Mutations in a nanobody against an anti-anti-sigma factor

The target was an anti-anti-sigma factor from Streptosporangiales, or possibly one domain of it: MSVEFENGLLRIIRTADPYGLRVEGAVDHSTVTVFGESLERIVKATRQDVHADLGGVRFIDVAGVRTLVSIAGRLEDGRALVLDPVPWHVRHLLHLAGWDAAPGLRLPRSRDGAPGEDGGRAAGGD

The starting nanobody, numbered sequentially along its chain, was: QVQLVETGGGLVQPGGSLRLSCTASGFTYPILMMTWYRQAPGKQRELVAVIVVDLGTTNYTDSVRGRFTISRDNTKNMVYLQMNSLKPEDTAVYYCNVNMGYSWGQGTQVTVSS

Predicted complex (target, then binder):
Amino acid sequence: MSVEFENGLLRIIRTADPYGLRVEGAVDHSTVTVFGESLERIVKATRQDVHADLGGVRFIDVAGVRTLVSIAGRLEDGRALVLDPVPWHVRHLLHLAGWDAAPGLRLPRSRDGAPGEDGGRAAGGD
Amino acid sequence: QVQLVETGGGLVQPGGSLRLSCTASGFTYPILMMTWYRQAPGKQRELVAVIVVDLGTTNYTDSVRGRFTISRDNTKNMVYLQMNSLKPEDTAVYYCNVNMGYSWGQGTQVTVSS
Repeated sequence: MSVEFENGLLRIIRTADPYGLRVEGAVDHSTVTVFGESLERIVKATRQDVHADLGGVRFIDVAGVRTLVSIAGRLEDGRALVLDPVPWHVRHLLHLAGWDAAPGLRLPRSRDGAPGEDGGRAAGGD
Repeated sequence: QVQLVETGGGLVQPGGSLRLSCTASGFTYPILMMTWYRQAPGKQRELVAVIVVDLGTTNYTDSVRGRFTISRDNTKNMVYLQMNSLKPEDTAVYYCNVNMGYSWGQGTQVTVSS
């Protein structure tokens, strides 16, 4: 594993076995360009599927999620961008935008996230 | 400077209608999605409705589906929320948002009361 990019807001780690990246922190208008550039470099360095661990993403806006969708849609030869794990807010945004079945994007089947009394309910319309 | 300005709130009886408007200005990046949220006293802000700019698709939280309609002026950074068959539980401050980002306006109060 090696650090692909890091500043005070966003850290991207290139991973192996499976090949991909781990994303930690915030993807907003100030970091989305470098997020996209980092992801492009990682995707171009292999002919295999790319696995994105989004478990450490504290915030991502629509431009950040569209970046994932756009890069997945440009993959060739049946390759996929595999998002695993996917935080609830990312999965919810994908659903709201109608991108959860986008070409080249693969998400795990998720479900033990019924609203909890202590943790509050999952936000969003569902 | 980013500004979001919500208007159109007011006092209305149950079963009534209101139309909210939001003007977004000062954005230096593409607007991809516009949303309405609401916040009742003592509660967290919750999503109400979404419109995706490039696709024109809409989505709603279950409690408002079929009663509220989000729409957009394609030539301007304006979004609307048509609210029909209003219920007391719709009472809240309503906020618009761009790209699910950090910027918020002051909101517009909607009160549904007999």

All structures and outcomes here were predicted by computation, and none was tested in the laboratory.

1. The first mutant combined four nanobody mutations, Tyr29 to Gln, Met33 to Trp, Met100 to Tyr and Tyr102 to Val, and predicted affinity fell sharply. In the parent sequence, CDR1 residues Tyr29 and Met33 had rested on the target, the former on His29 and the latter on Val62 and Ala97. In CDR3, Met100 had met target Val62 and Leu93, and Tyr102 target Asp28 and Phe59. The mutant could not be placed reliably, and no single mutation could be blamed.

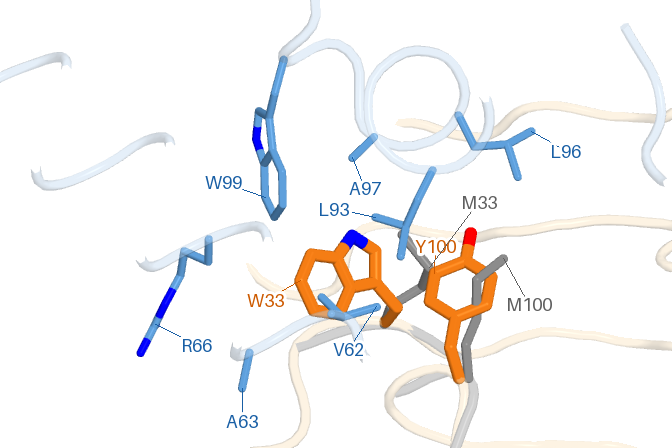
Met100 to Tyr and Met33 to Trp, overlaid on the parent's pose near target Val62, Leu93 and Ala97, with old side chains gray, new ones orange and target residues blue. These views use one predicted model apiece and draw its polar contacts as dashes; the text follows the consensus of the predictions, so the two can differ.

2. With Asn59 to Lys in the nanobody's CDR2, computed binding went down. The asparagine had lain against Leu96, on a target helix. A longer, charged side chain may have suited that nonpolar neighbour poorly, although the mutant gave no dependable pose in which to check this.

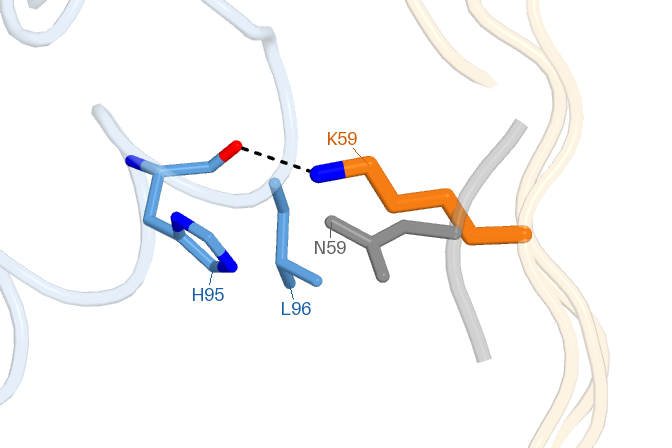
Asn59 to Lys, with target His95 and Leu96.

3. Gly101 to Ile, in CDR3, made predicted binding much weaker. The glycine had only grazed target Phe59, and the mutant's position on the target was uncertain. A bulky hydrocarbon side chain may have crowded this part of the loop.

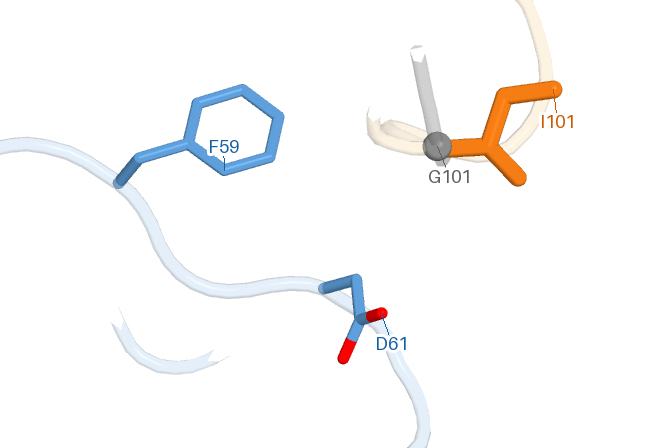
Gly101 to Ile, beside target Phe59 and Asp61.

4. Predicted affinity rose with Tyr102 to Arg in CDR3. The tyrosine had leaned on Asp28 and Phe59, both in target loops. Arginine kept the Phe59 contact and formed a salt bridge with Asp28. It probably suited the site because it offered a long stem to the aromatic ring and a positive tip to the carboxylate. This mutant became the parent sequence.

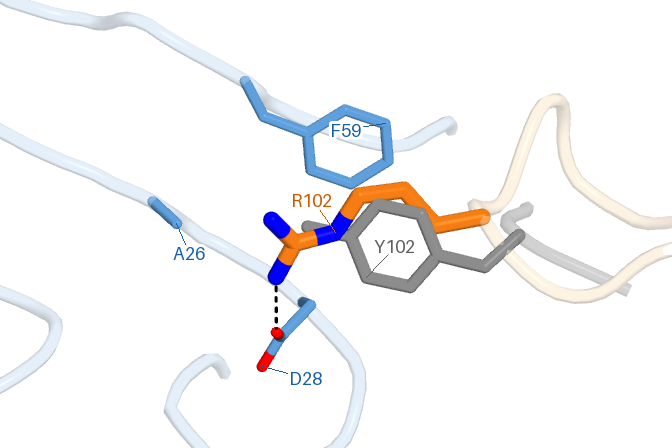
Tyr102 to Arg, with target Ala26, Asp28 and Phe59.

5. When CDR3 residue Asn99 was changed to Asp, the modelled interaction got far weaker. Asn99 had packed against target Val62 and shared a backbone-to-backbone hydrogen bond with it. No trustworthy pose emerged for the mutant. Aspartate has nearly the same shape as asparagine, so the new charge near target Asp61, or the loss of the amide, may have mattered.

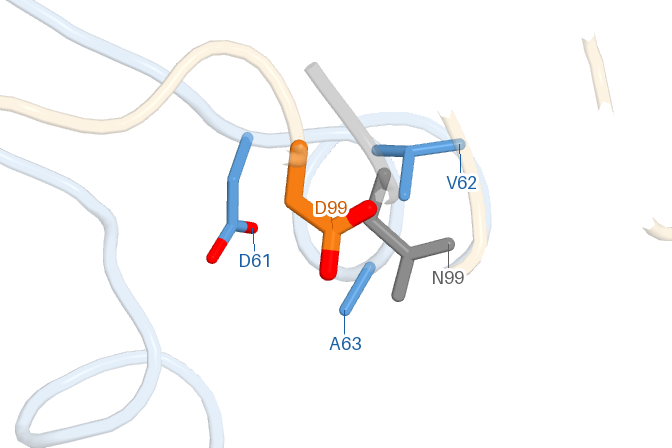
Asn99 to Asp, near target Asp61, Val62 and Ala63.

6. Asn99 to Phe sent computed binding steeply down. The asparagine's fit against target Val62 gave way to an ill-defined complex. Phenylalanine is uncharged, so charge could not explain both losses at this position. The ring may have been too large for a spot where the two backbones met.

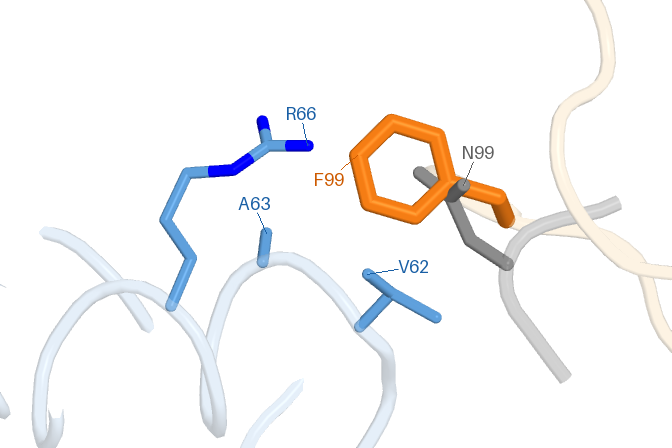
Asn99 to Phe, with target Val62, Ala63 and Arg66.

7. Tyr29 to Lys, Leu32 to Trp, Val52 to Ile and Arg102 to Trp were made together in the nanobody, and predicted binding was much weaker. In CDR1, Tyr29 had touched target His29, and Leu32 had covered target Val62, Ala63 and Arg66. Val52 in CDR2 had sat on target Ala97. Tryptophan could not reproduce Arg102's salt bridge to target Asp28, but with four mutations and no reliable pose, the cause remained open.

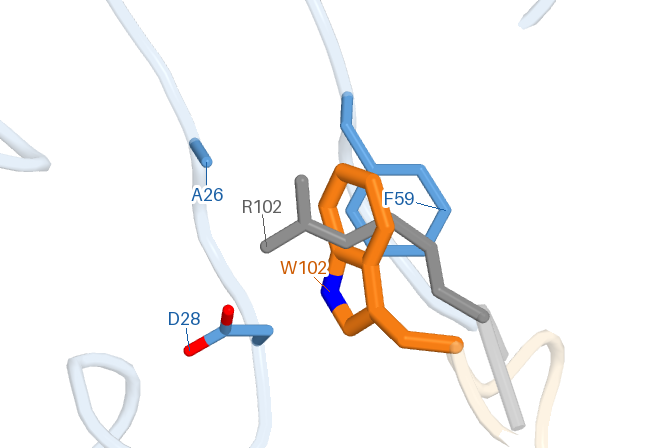
Arg102 to Trp, superimposed on the parent's pose beside target Ala26, Asp28 and Phe59.

8. The modelled interaction got stronger with Gly101 to Thr in CDR3. Glycine had merely brushed target Phe59 and Asp61, whereas threonine packed against Asp61. Threonine is branched like the isoleucine tried earlier, but smaller and more polar, which plausibly made it a better neighbour for an acidic residue. The comparison was imperfect because isoleucine had been tried before Arg102 was present. Thr101 joined Arg102 in the parent sequence.

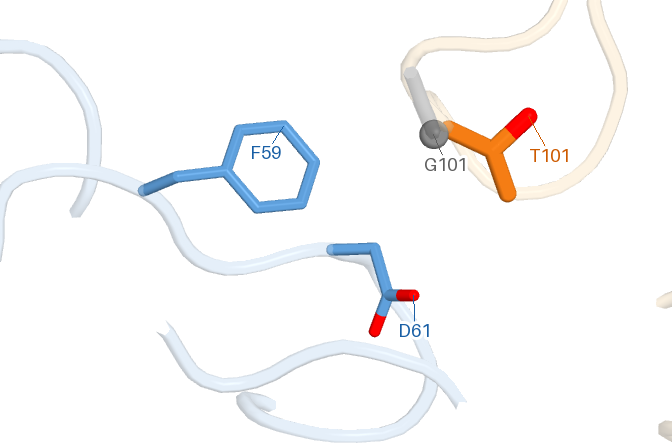
Gly101 to Thr, beside target Phe59 and Asp61.

9. Nanobody Asn99 to Ser brought a large fall in predicted affinity. The model no longer settled on a pose, so neither the packing on target Val62 nor the backbone hydrogen bond could be confirmed. Serine is small, neutral and polar, so avoiding bulk and charge was apparently not enough. The asparagine side chain may have helped hold the loop in position.

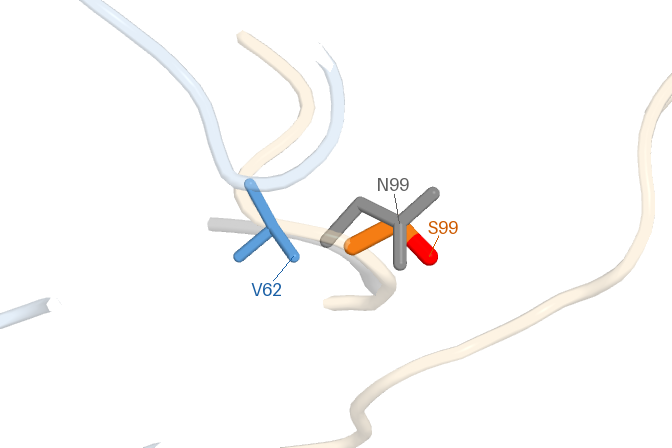
Asn99 to Ser, laid over the parent's pose next to target Val62.

10. Computed binding went far down after Val52 to Ile alone in CDR2. Valine had fitted against Ala97 on a target helix, and the mutant had no convincing placement. The contacts did not explain so large a loss from one added carbon, though space may have been tight in this parent sequence.

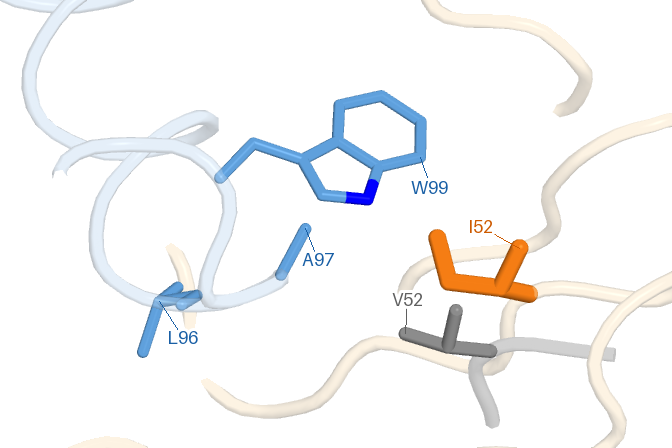
Val52 to Ile, with target Leu96, Ala97 and Trp99.

11. A mutant carrying Leu32 to Glu, Val52 to Ile, Val53 to Thr and Arg102 to Pro had much weaker predicted binding. The nanobody shifted on the target. Leu32 had contacted target Val62 and Arg66, whereas Glu32 left Val62 and formed a salt bridge with Arg66. Pro102 stayed on target Phe59 but lacked the bridge to Asp28. Ile52 only skimmed target Ala97 and Trp99, and position 53 made no lasting contact before or after. Nanobody Met33 also traded target Leu96 for Leu93. The new salt bridge evidently did not offset the other changes.

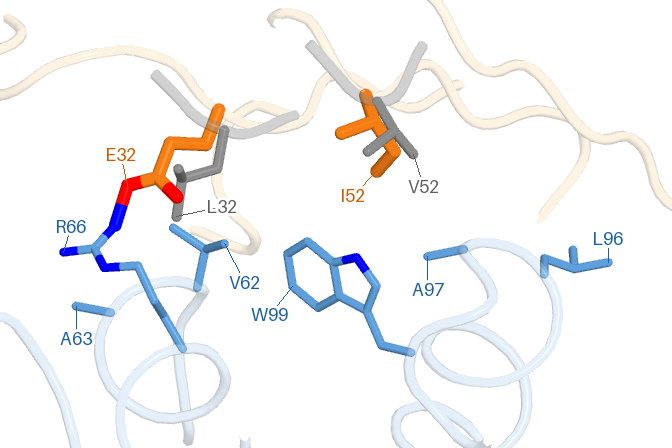
Leu32 to Glu and Val52 to Ile, with target Val62, Arg66, Ala97 and Trp99.

12. With Leu32 to Glu, Met33 to Leu, Val52 to Ile and Leu55 to Thr in the nanobody, predicted affinity rose. The pose shifted here too. Met33 had lain on target Val62, Leu96 and Ala97, but Leu33 lay on Leu93 and Trp99. Ile52 kept the contact with target Ala97 and also reached Trp99. Glu32 touched target Val62 but no longer Arg66, and position 55 still had no consistent partner.

Elsewhere, the nanobody's framework residue Leu47 gained contacts with target His92 and Leu93, and its Asn59 gained a hydrogen bond to the backbone of target Leu96. The new pose may have made room for Ile52, which had lowered predicted affinity on its own. No mutation could be credited separately, and all four passed into the parent sequence.

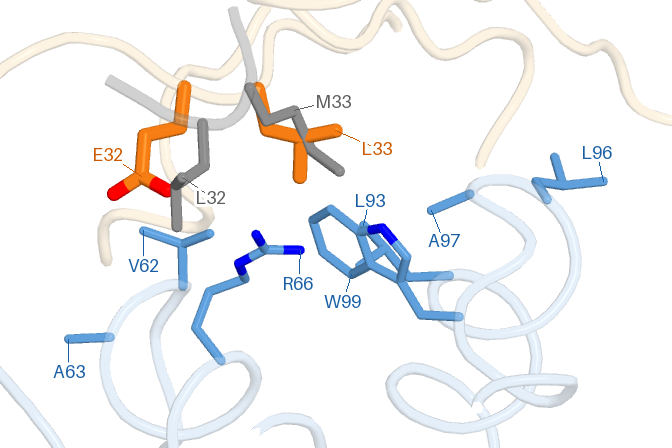
Met33 to Leu and Leu32 to Glu, among target Val62, Arg66, Leu93, Leu96 and Trp99.

13. Leu33 to Val in CDR1 made the modelled interaction weaker. Leucine had reached target Leu93 and Trp99, while valine met only Val62. Both side chains are hydrophobic, so the difference probably lay in length and shape, with valine too short to reach the same patch.

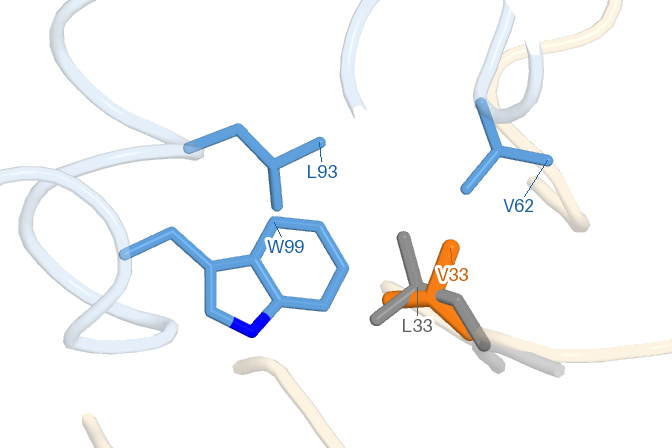
Leu33 to Val, with target Val62, Leu93 and Trp99.

14. Predicted binding was far weaker with nanobody Asn99 to Met. Where asparagine had held against target Val62 through packing and a backbone hydrogen bond, methionine left the pose unresolved. A flexible nonpolar side chain thus fared like the acidic, aromatic and small polar ones, suggesting a need for asparagine's particular combination of size and amide chemistry.

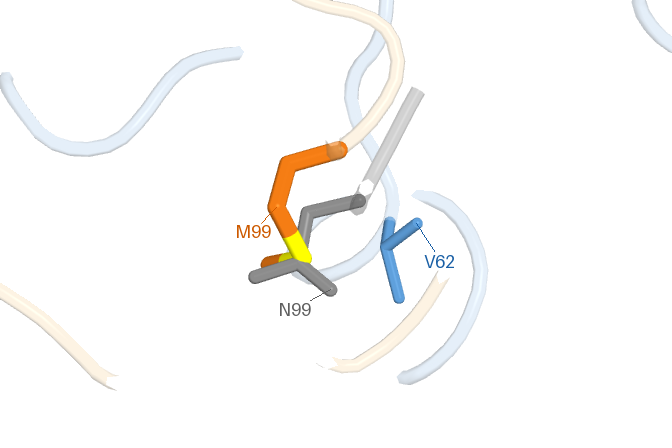
Asn99 to Met, next to target Val62.

15. Ile52 to Glu in CDR2 was combined with Thr101 to Asn, Arg102 to Gln and Ser103 to Asn in CDR3, and computed binding went down markedly. Glu52 lost the packing on target Ala97 and scarcely reached Trp99. Gln102 remained on target Phe59 without the salt bridge to Asp28, and nanobody Met100 lost its contact with target Val62. Position 101 just grazed target Phe59 either way, and position 103 had no stable contact. The lost packing and charge pairing could both have contributed.

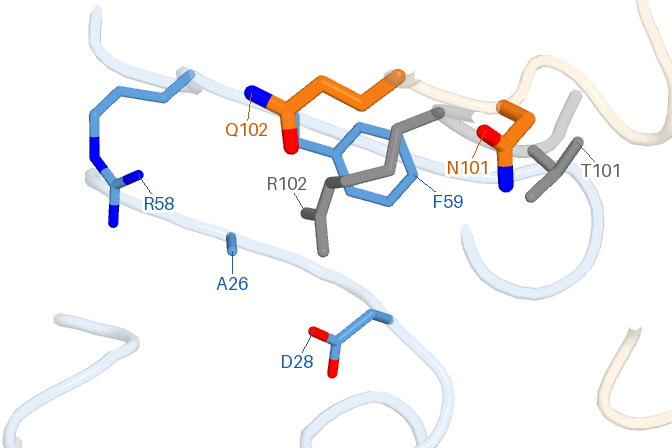
Arg102 to Gln and Thr101 to Asn, near target Asp28, Arg58 and Phe59.

16. On its own, nanobody Arg102 to Pro lowered predicted affinity. Proline still rested on target Phe59, but the salt bridge to Asp28 was gone. Tyrosine, glutamine and proline had all contacted Phe59, so arginine's advantage most likely came from its charge, although proline may also have constrained the loop.

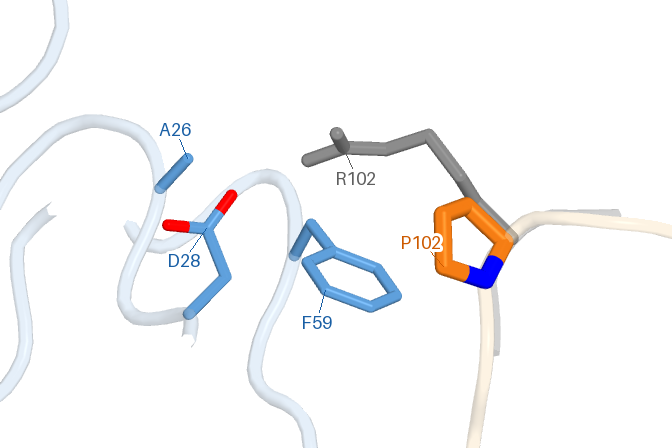
Arg102 to Pro, with target Ala26, Asp28 and Phe59.

17. Tyr29 to Gly in CDR1 left predicted binding essentially unchanged. Tyrosine had lain against His29 in a target loop, and glycine made no persistent contact. Since the entire side chain could be removed with little effect, that contact apparently contributed little. The parent sequence was kept.

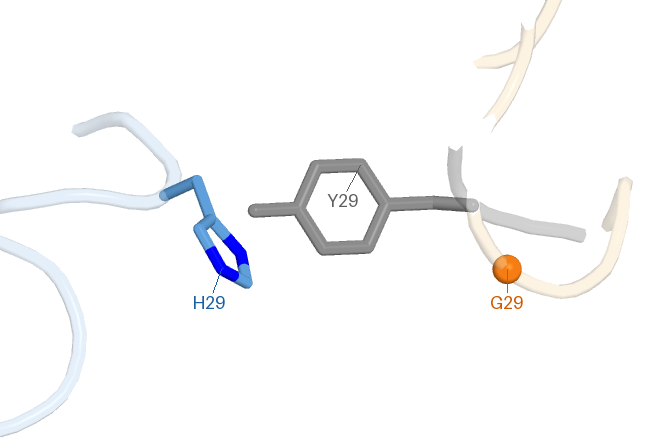
Tyr29 to Gly, beside target His29.

The best design was mutant 12, which differed from the start by Leu32 to Glu, Met33 to Leu, Val52 to Ile, Leu55 to Thr, Gly101 to Thr and Tyr102 to Arg. Its interface was modelled with confidence, and its predicted binding was much stronger than that of the starting nanobody.

Its sequence was: QVQLVETGGGLVQPGGSLRLSCTASGFTYPIELMTWYRQAPGKQRELVAVIIVDTGTTNYTDSVRGRFTISRDNTKNMVYLQMNSLKPEDTAVYYCNVNMTRSWGQGTQVTVSS

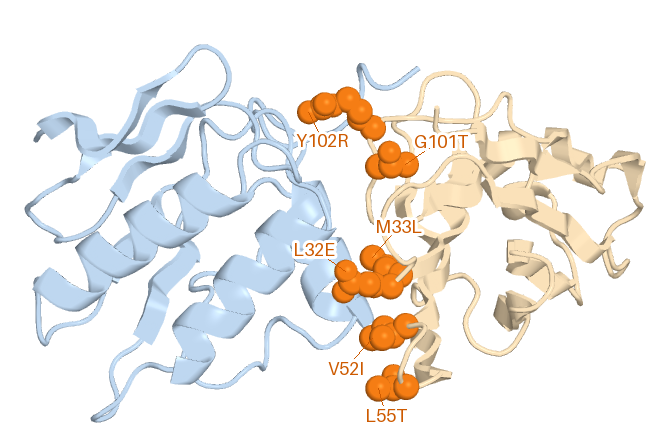
The whole final complex, with the target pale blue, the nanobody pale orange and the side chains that differ from the start as orange spheres.

The predictions favored a nanobody that covered the target's nonpolar helical surface and paired a charge with the acidic loop beside it. In CDR3, they favored Asn99, with its backbone hydrogen bond to target Val62, and Arg102, which bridged to target Asp28 while resting on Phe59. Between them, Met100 spread over target Ile60, Asp61, Val62, Val65 and Leu93, though it was never mutated alone. At position 101 they favored the small, polar threonine, whose contact with target Asp61 did not persist in the final pose.

Around target Leu93, Leu96, Ala97 and Trp99, the favored side chains were aliphatic: nanobody Leu33, Leu47, Val50 and Ile52. Nanobody Asn59 added a neutral hydrogen bond to the backbone of target Leu96. Ile52 was favored only together with the mutations at positions 32, 33 and 55, so it could not be counted a gain in itself. Nanobody Tyr29 appeared dispensable.

The changes to avoid in the nanobody, on these predictions, were replacing Asn99, removing the positive charge at 102, shortening Leu33 to valine, and placing lysine at 59 or isoleucine at 101.